A phenylalanine on the target's last strand is the landmark of this site, lying beside an alanine-rich face of a helix. The target is a DUF6894 domain-containing protein from Bradyrhizobium, and the binder is an 86-residue minibinder.

Target sequence: MPRFYFDLRDGDKLAVDEEGLELPDIGAVQAEAAISLADMARDAVHSTPLVRNGHRMAIEVRDDAGPVMQVRFSFEVETRKH

Starting binder: NNKNEVIEPRIKLIIYREGDKGKPHVVVPLTLIKEGEEISIRLTQDINGKRTTKDLPSDVKAKSEDAFIDYSFDVFKEVARAIAKQ

Predicted starting complex, target first:
């Protein structure tokens, strides 16, 4: 099976995935990236006071041939009055 | 003061595949909104620069912001799984 690497982008920081994960197809890659990002973003939102300032994260997926896809997440809190 | 505020968390998921050359492949058009304990789902589409928005109520209630946040991510994970099966 092909091996894919899921680098985490959080603002200007990039956490490089050196281990990777073998997955059978691009649909599995998409699901893994989106679900992993949702879990990481949830943890960040619970632990970070800056959530209210439009937190943005992404997973940048690559394989041995180069970039494959990006999954981007943003969390924003908007306060409205009547 | 805070009784009159509507808190509107917004979560967007956008996927770019390499073959799309910067054009989004998948855009999840959902935003979840908490007003008191009530949750509604905002559907947003951006077609040819025209944005349309519709709010749908949800049967799910959230008693805390933390519960709402967890529910929101559960919804996004289920949508991500559904899209992957297409």
């Amino acid at each position: 099976m092909p091996r894919f690497y899921f680098d985490l982008r959080d603002g200007d920081k990039l956490a490089v995935d050196e281990e990777g994960l073998e997955l059978p197809d691009i649909g599995a890659v998409q699901a893994e990236a989106a679900i992993s990002l949702a879990d990481m973003a949830r943890d960040a939102v619970h632990s970070t006071p800056l959530v209210r300032n439009g937190h943005r994260m992404a997973i940048e997926v690559r394989d041995d041939a180069g970039p494959v896809m990006q999954v981007r997440f943003s969390f924003e809190v908007e306060t409205r009055k009547h | 003061n805070n009784k009159n505020e509507v808190i509107e968390p917004r979560i967007k998921l956008i996927i770019y595949r390499e073959g799309d050359k910067g054009k989004p492949h998948v855009v999840v058009p959902l935003t979840l909104i908490k007003e008191g304990e009530e949750i509604s789902i905002r559907l947003t589409q951006d077609i040819n620069g025209k944005r349309t928005t519709k709010d749908l109520p949800s049967d799910v209630k959230a008693k805390s912001e933390d519960a709402f946040i967890d529910y929101s991510f559960d919804v996004f994970k289920e949508v991500a799984r559904a899209i992957a099966k297409q």

The binder's first strand runs antiparallel to the target's strand, with backbone hydrogen bonds from target Val68 to Arg80. Its helix lies against the target's helix and reaches that phenylalanine, target Phe73. Watch the chains, because the binder has a Phe73 too. All structures and changes in binding here are computed, not measured. Each variant is compared with the parent, meaning the best design so far.

## Phe73Asp

Binder Phe73 sits on the helix, against target Ala38, Ala41, Arg42 and Phe73. Placing Phe73Asp in the parent is predicted to shift binding very unfavorably. No reliable bound arrangement emerges, probably because a small, charged side chain neither fills this greasy hollow nor tolerates burial.

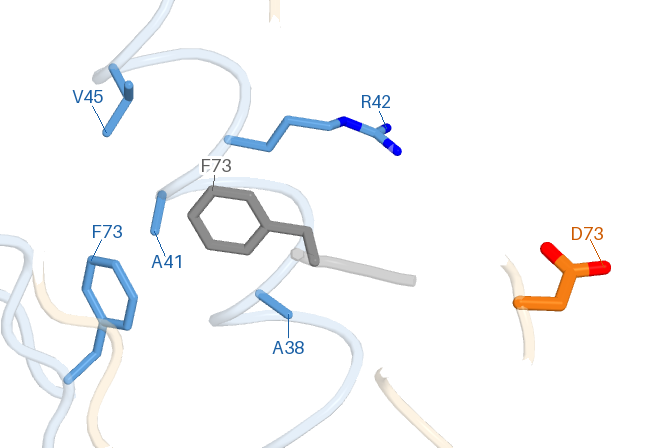
Phe73Asp overlaid on the parent's pose, with the old side chain gray, the new one orange, and target Ala38, Ala41, Arg42, Val45 and Phe73 blue. Throughout, dashed lines are the polar contacts of just the one model drawn; a bond that most other predictions lack is treated as absent in the text.

## Ile15Val

Binder Ile15, on the pairing strand, touches target Gln30 and Val71. One would expect the Ile15Val variant to bind about as tightly as the parent. Valine keeps those contacts, so the extra methyl group looks dispensable. The parent stays.

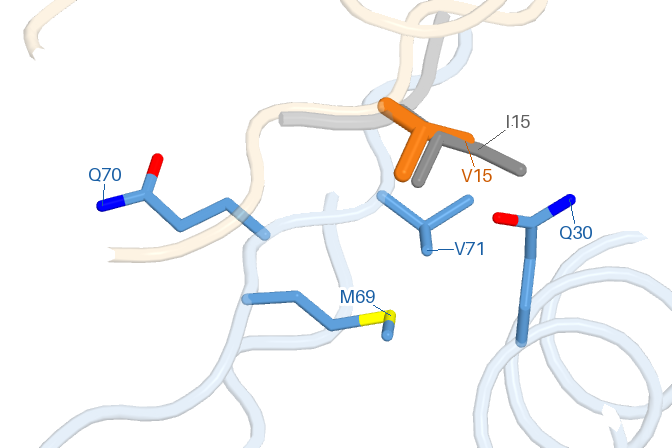
Ile15Val beside target Gln30, Met69, Gln70 and Val71.

## Ile7His + Ile15Ser + Phe73Asp

Binder Ile7 only grazes target Val77 and Glu78, while Ile15 and Phe73 pack as described above. From the prediction, it seems this variant binds far less strongly than the parent. It has no dependable placement on the target. Phe73Asp did the same alone, so we learn little about the other replacements.

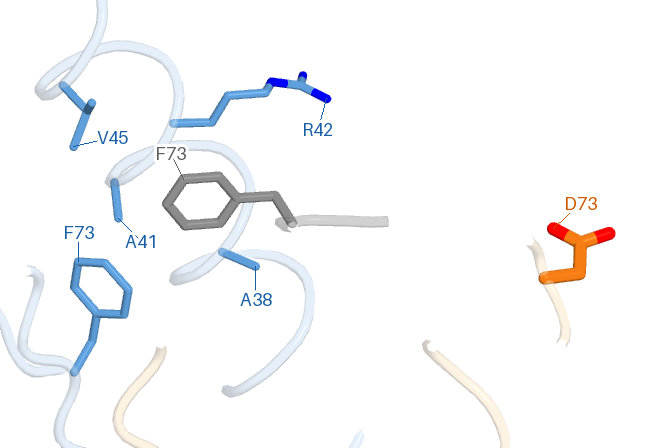
Phe73Asp from this variant, overlaid on the parent's pose near target Ala38, Ala41 and Phe73.

## Pro9Val

Binder Pro9 lies within the pairing strand, against target Phe75. In terms of predicted binding, Pro9Val makes the binder far superior to the parent. Valine touches both Phe75 and Val77 of the target, binder Arg10 gains a salt bridge to target Glu76, and binder Ile69 reaches target Val77. Proline tends to distort strands, whereas beta-branched valine suits them, so a more regular strand is the likely explanation. This becomes the parent.

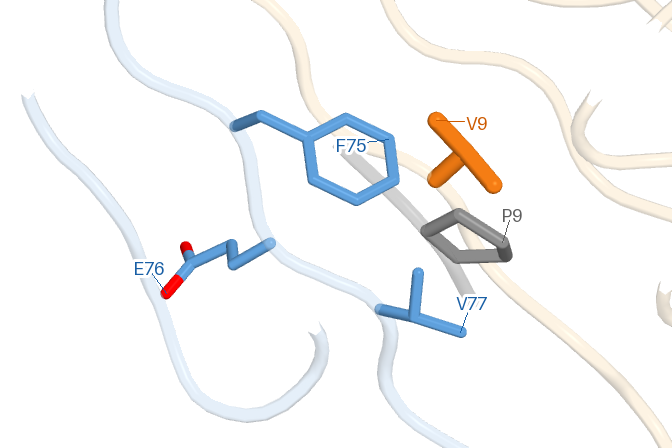
Pro9Val beside target Phe75, Glu76 and Val77.

## Arg17Asp

At the strand's end, binder Arg17 rests on target Ile26 and hydrogen-bonds to Gln30. Arg17Asp, placed in the parent, leaves modelled binding about where it was. Aspartate gives up those contacts and only brushes target Val68, which suggests they contribute little. It is not kept.

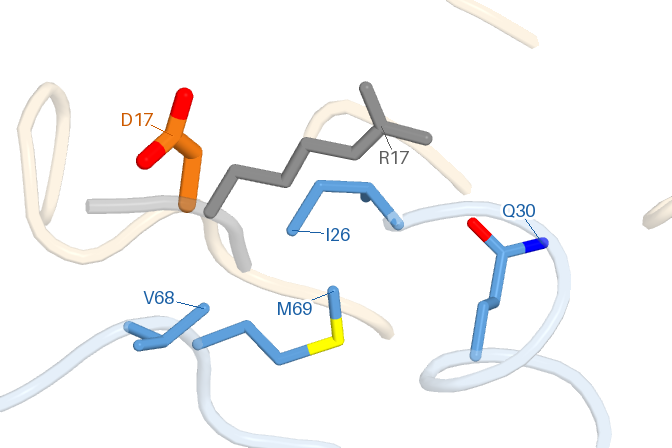
Arg17Asp with target Ile26, Gln30, Val68 and Met69.

## Leu13Ile + Gln45Ile + Phe76Met

Binder Leu13 touches target Ala34 from the pairing strand, and Phe76 meets target Ala34, Ala38 and Phe73 from the helix. Binder Gln45, on the third strand, has no lasting contact. One would expect this variant to bind about as tightly as the parent. Ile13 barely reaches the target and Ile45 stays clear, but Met76 retains target Ala38 and Phe73. Flexible, nonpolar methionine apparently can stand in for the ring. The parent is unchanged.

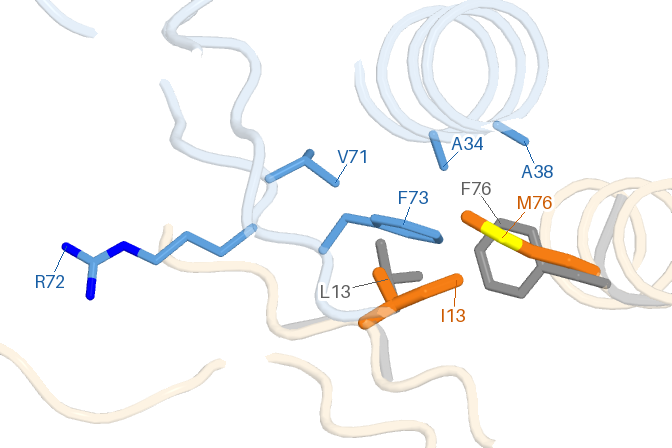
Phe76Met and Leu13Ile with target Ala34, Ala38, Val71, Arg72 and Phe73.

## Lys77Arg

On the binder's helix, Lys77 lies across target Ile35 and Ala38 and forms a salt bridge with Asp39, close to the like-charged Arg42. It seems from the model that Lys77Arg binds about as strongly as the parent. Arginine keeps the bridge and leans on target Ala38 and Asp39, so either long cation appears to serve. Lysine stays.

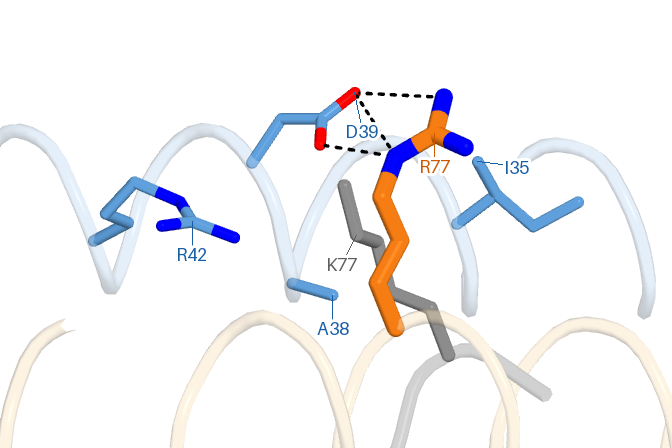
Lys77Arg beside target Ile35, Ala38, Asp39 and Arg42.

## Lys3Pro

Binder Lys3, in the loop before the pairing strand, makes no persistent target contact. For predicted binding, Lys3Pro makes the binder superior to the parent. Proline makes none either, and binder Val9 and Ile11 lose touch with target Phe75, so the contacts don't explain the gain. A stiffer loop is one possibility. Pro3 is carried forward.

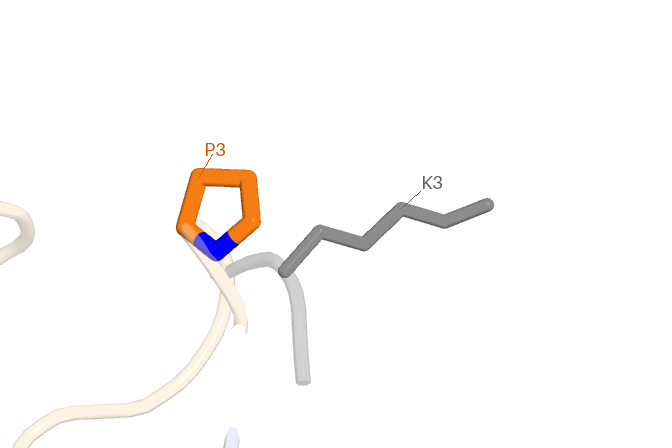
Lys3Pro, with no target residue near enough to draw.

## Ser40Thr

Binder Ser40 sits on the third strand, off the interface. Ser40Thr, placed in the parent, shifts computed binding unfavorably. Threonine also stays off the target. Elsewhere, packing on target Phe75 returns and binder Phe76 loses target Ala34, which offers no clear cause. Serine stays.

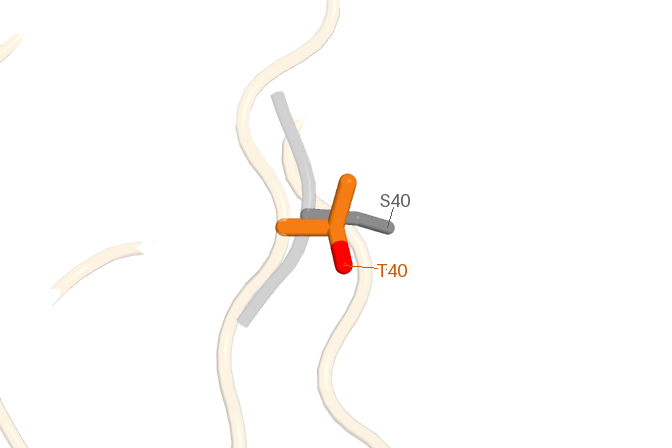
Ser40Thr, with no target residue within drawing range.

## Asn4His + Val6Tyr + Glu18Leu

These binder positions flank the paired stretch. Asn4, Val6 and Glu18 make backbone hydrogen bonds to target His82, Arg80 and Val68, respectively. One would expect the variant to bind about as tightly as the parent. His4 loses its bond, Tyr6 adds packing and a hydrogen bond to target Arg80, and Leu18 holds Val68 but releases target Pro67. Gains and losses may cancel, and none of the replacements is kept.

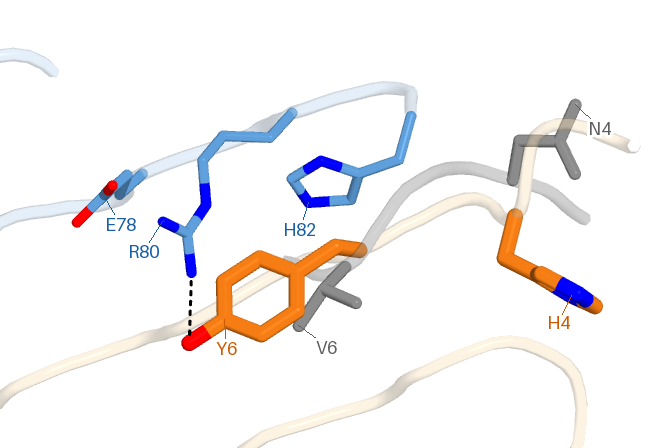
Val6Tyr and Asn4His with target Glu78, Arg80 and His82.

## Tyr16Glu + Pro29Asp + Glu65Asp

Binder Tyr16 pairs its backbone with target Gln70 and lies against Arg72. Pro29, on the binder's second strand, has no stable contact, while its helix residue Glu65 bridges to target Arg52. It seems from the prediction that this variant binds more strongly than the parent.

Glu16 keeps the backbone bond and forms a salt bridge with target Arg72, which binder Ile14 now touches too. Neither new aspartate holds on to the target. The new charge pair is a plausible reason, but no variant isolates it. All three replacements enter the parent.

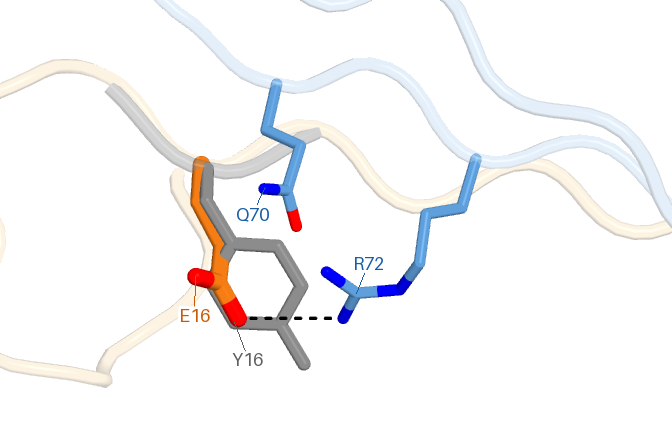
Tyr16Glu beside target Gln70 and Arg72.

## Phe76Tyr + Lys77Leu + Ile83Pro

All three sit on the binder's helix. Phe76 meets target Ala34, Ala38 and Phe73, Lys77 bridges to target Asp39, and Ile83 skims target Gln30. In terms of modelled binding, these replacements make the binder far inferior to the parent. Tyr76 loses Ala34, Leu77 keeps only Ala38, and Pro83 still skims Gln30. Binder Asp66 also lets go of target His46 and Arg52. A buried hydroxyl, a missing salt bridge and a helix-breaking proline could each contribute.

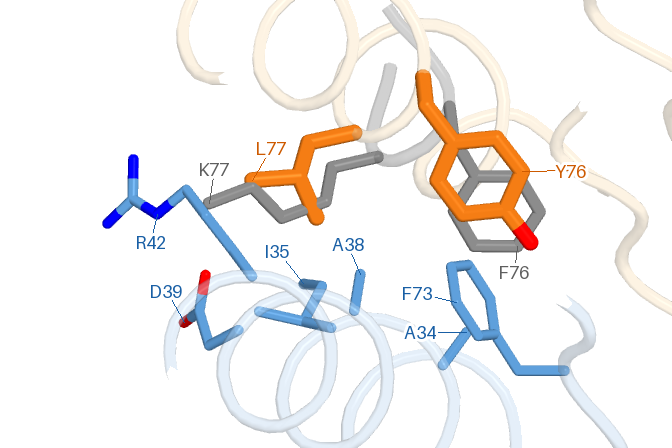
Lys77Leu and Phe76Tyr with target Ala34, Ile35, Ala38, Asp39, Arg42 and Phe73.

## Lys12Ala + Leu13Phe + Glu18Ile

Binder Lys12 pairs its backbone with target Ser74, Leu13 touches target Ala34, and Glu18 rests on target Pro67 and Val68. Placed in the parent, these replacements shift predicted binding unfavorably. The backbone bonds survive, Phe13 adds target Val71, and Ile18 adds target Met69. The contacts don't account for the decline, a reminder that extra packing need not help.

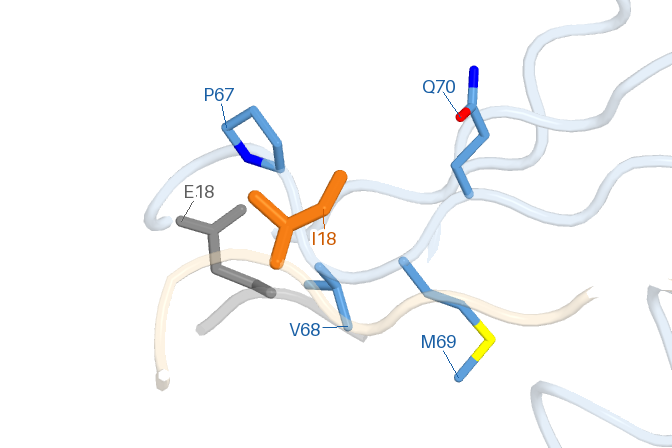
Glu18Ile beside target Pro67, Val68, Met69 and Gln70.

## Phe73Tyr

In the current parent, binder Phe73 is surrounded by target Ala38, Ala41, Arg42, Val45, Phe73 and Phe75. One would expect the Phe73Tyr variant to bind far more weakly than the parent. Although only a hydroxyl is added, no convincing complex is found. Together with the aspartate result, this suggests a snug pocket that rejects polar groups.

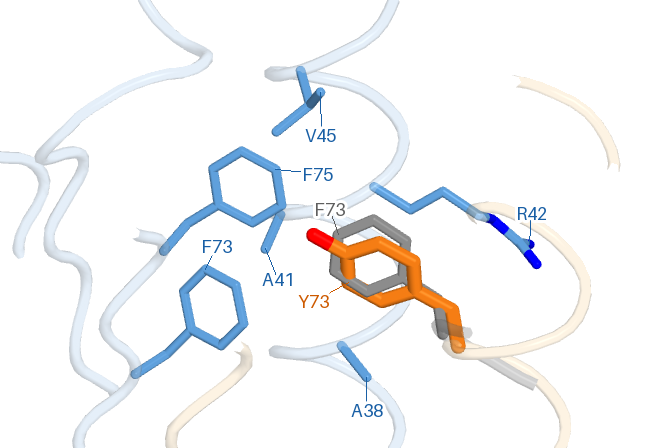
Phe73Tyr among target Ala38, Ala41, Arg42, Val45, Phe73 and Phe75.

## Val6Thr + Arg10Lys + Asp29Asn

Binder Val6 and Arg10 bond through their backbones to target Arg80 and Glu76, while binder Asp29 is off the interface. In the model, the variant seems to bind about as strongly as the parent. Thr6 and Lys10 keep those bonds and Asn29 stays clear, probably because conservative swaps leave the backbone undisturbed. The parent stands.

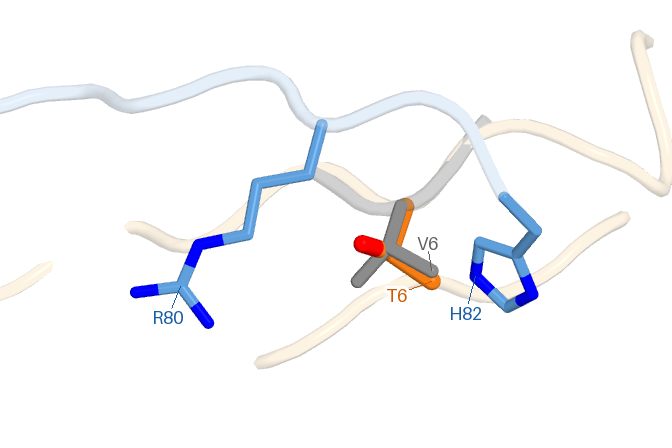
Val6Thr beside target Arg80 and His82.

## Glu5Tyr + Phe76Ile + Ala84Asn

Binder Glu5 touches target Thr79 from the strand. On the helix, Phe76 covers target Ala34, Ala38 and Phe73, and Ala84 fits against target Gly27 and Ala31. As far as predicted binding goes, this combination makes the binder far inferior to the parent. There is no trustworthy complex to inspect. Branched isoleucine may fit poorly, or asparagine may crowd the closely spaced helices, but the effects can't be separated.

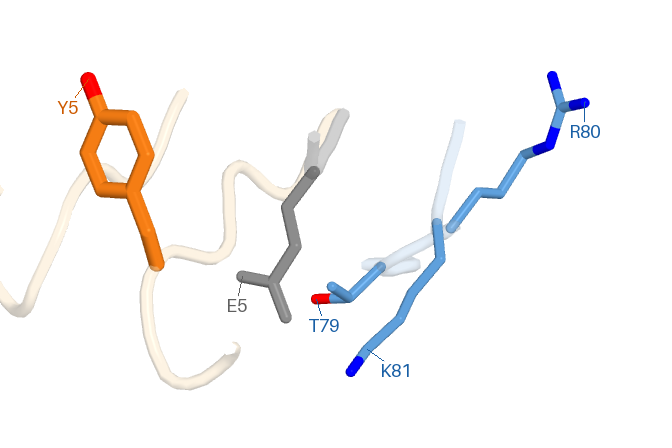
Glu5Tyr overlaid on the parent's pose, near target Thr79, Arg80 and Lys81.

## Glu8Arg

Binder Glu8 pairs its backbone with target Glu78, bringing like charges together. Glu8Arg, placed in the parent, leaves computed binding about where it was. Arginine keeps the backbone bond and adds salt bridges to target Glu76 and Glu78. These may be too exposed to water to contribute much, and the replacement is not kept.

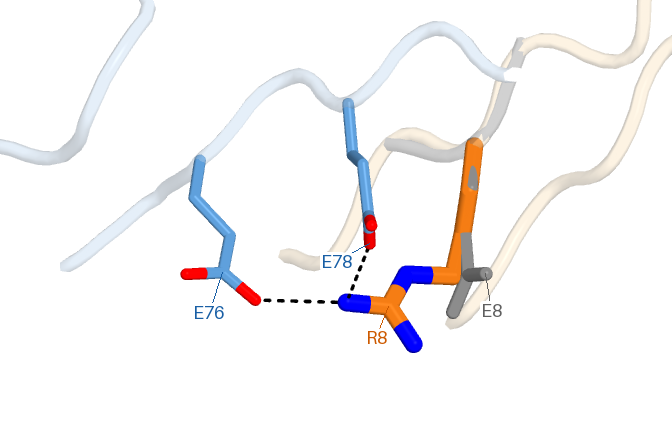
Glu8Arg beside target Glu76 and Glu78.

## What the target wants

The best design carries Lys3Pro + Pro9Val + Tyr16Glu + Pro29Asp + Glu65Asp, and is predicted to bind far better than the starting binder.

Final sequence: NNPNEVIEVRIKLIIEREGDKGKPHVVVDLTLIKEGEEISIRLTQDINGKRTTKDLPSDVKAKSDDAFIDYSFDVFKEVARAIAKQ

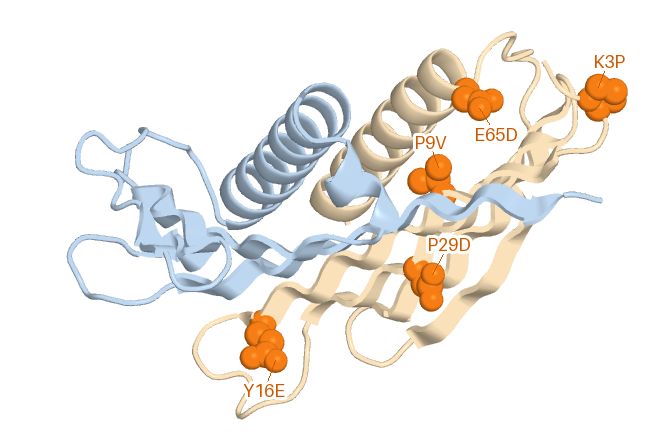
The whole final complex, with the target pale blue, the binder pale orange, and side chains that differ from the start as orange spheres.

The predictions favor a regular binder strand paired along target Val68 to His82, with valine rather than proline at binder position 9. They also favor proline at position 3, in the preceding loop. Glutamate at 16, facing target Arg72, looks useful, though it was only tried with other replacements.

On the binder's helix, the predictions strongly favor phenylalanine at 73, in the pocket beside target Phe73. They are consistent with phenylalanine or methionine at 76, lysine or arginine at 77 opposite target Asp39, and, less certainly, a small residue at 84.

Added salt bridges or packing toward the strand's ends bring no dependable predicted gain. The models argue against polar groups at binder position 73, even a single hydroxyl, and against threonine at 40. More tentatively, they disfavor tyrosine or isoleucine at 76, losing the charge at 77, and proline within the helix.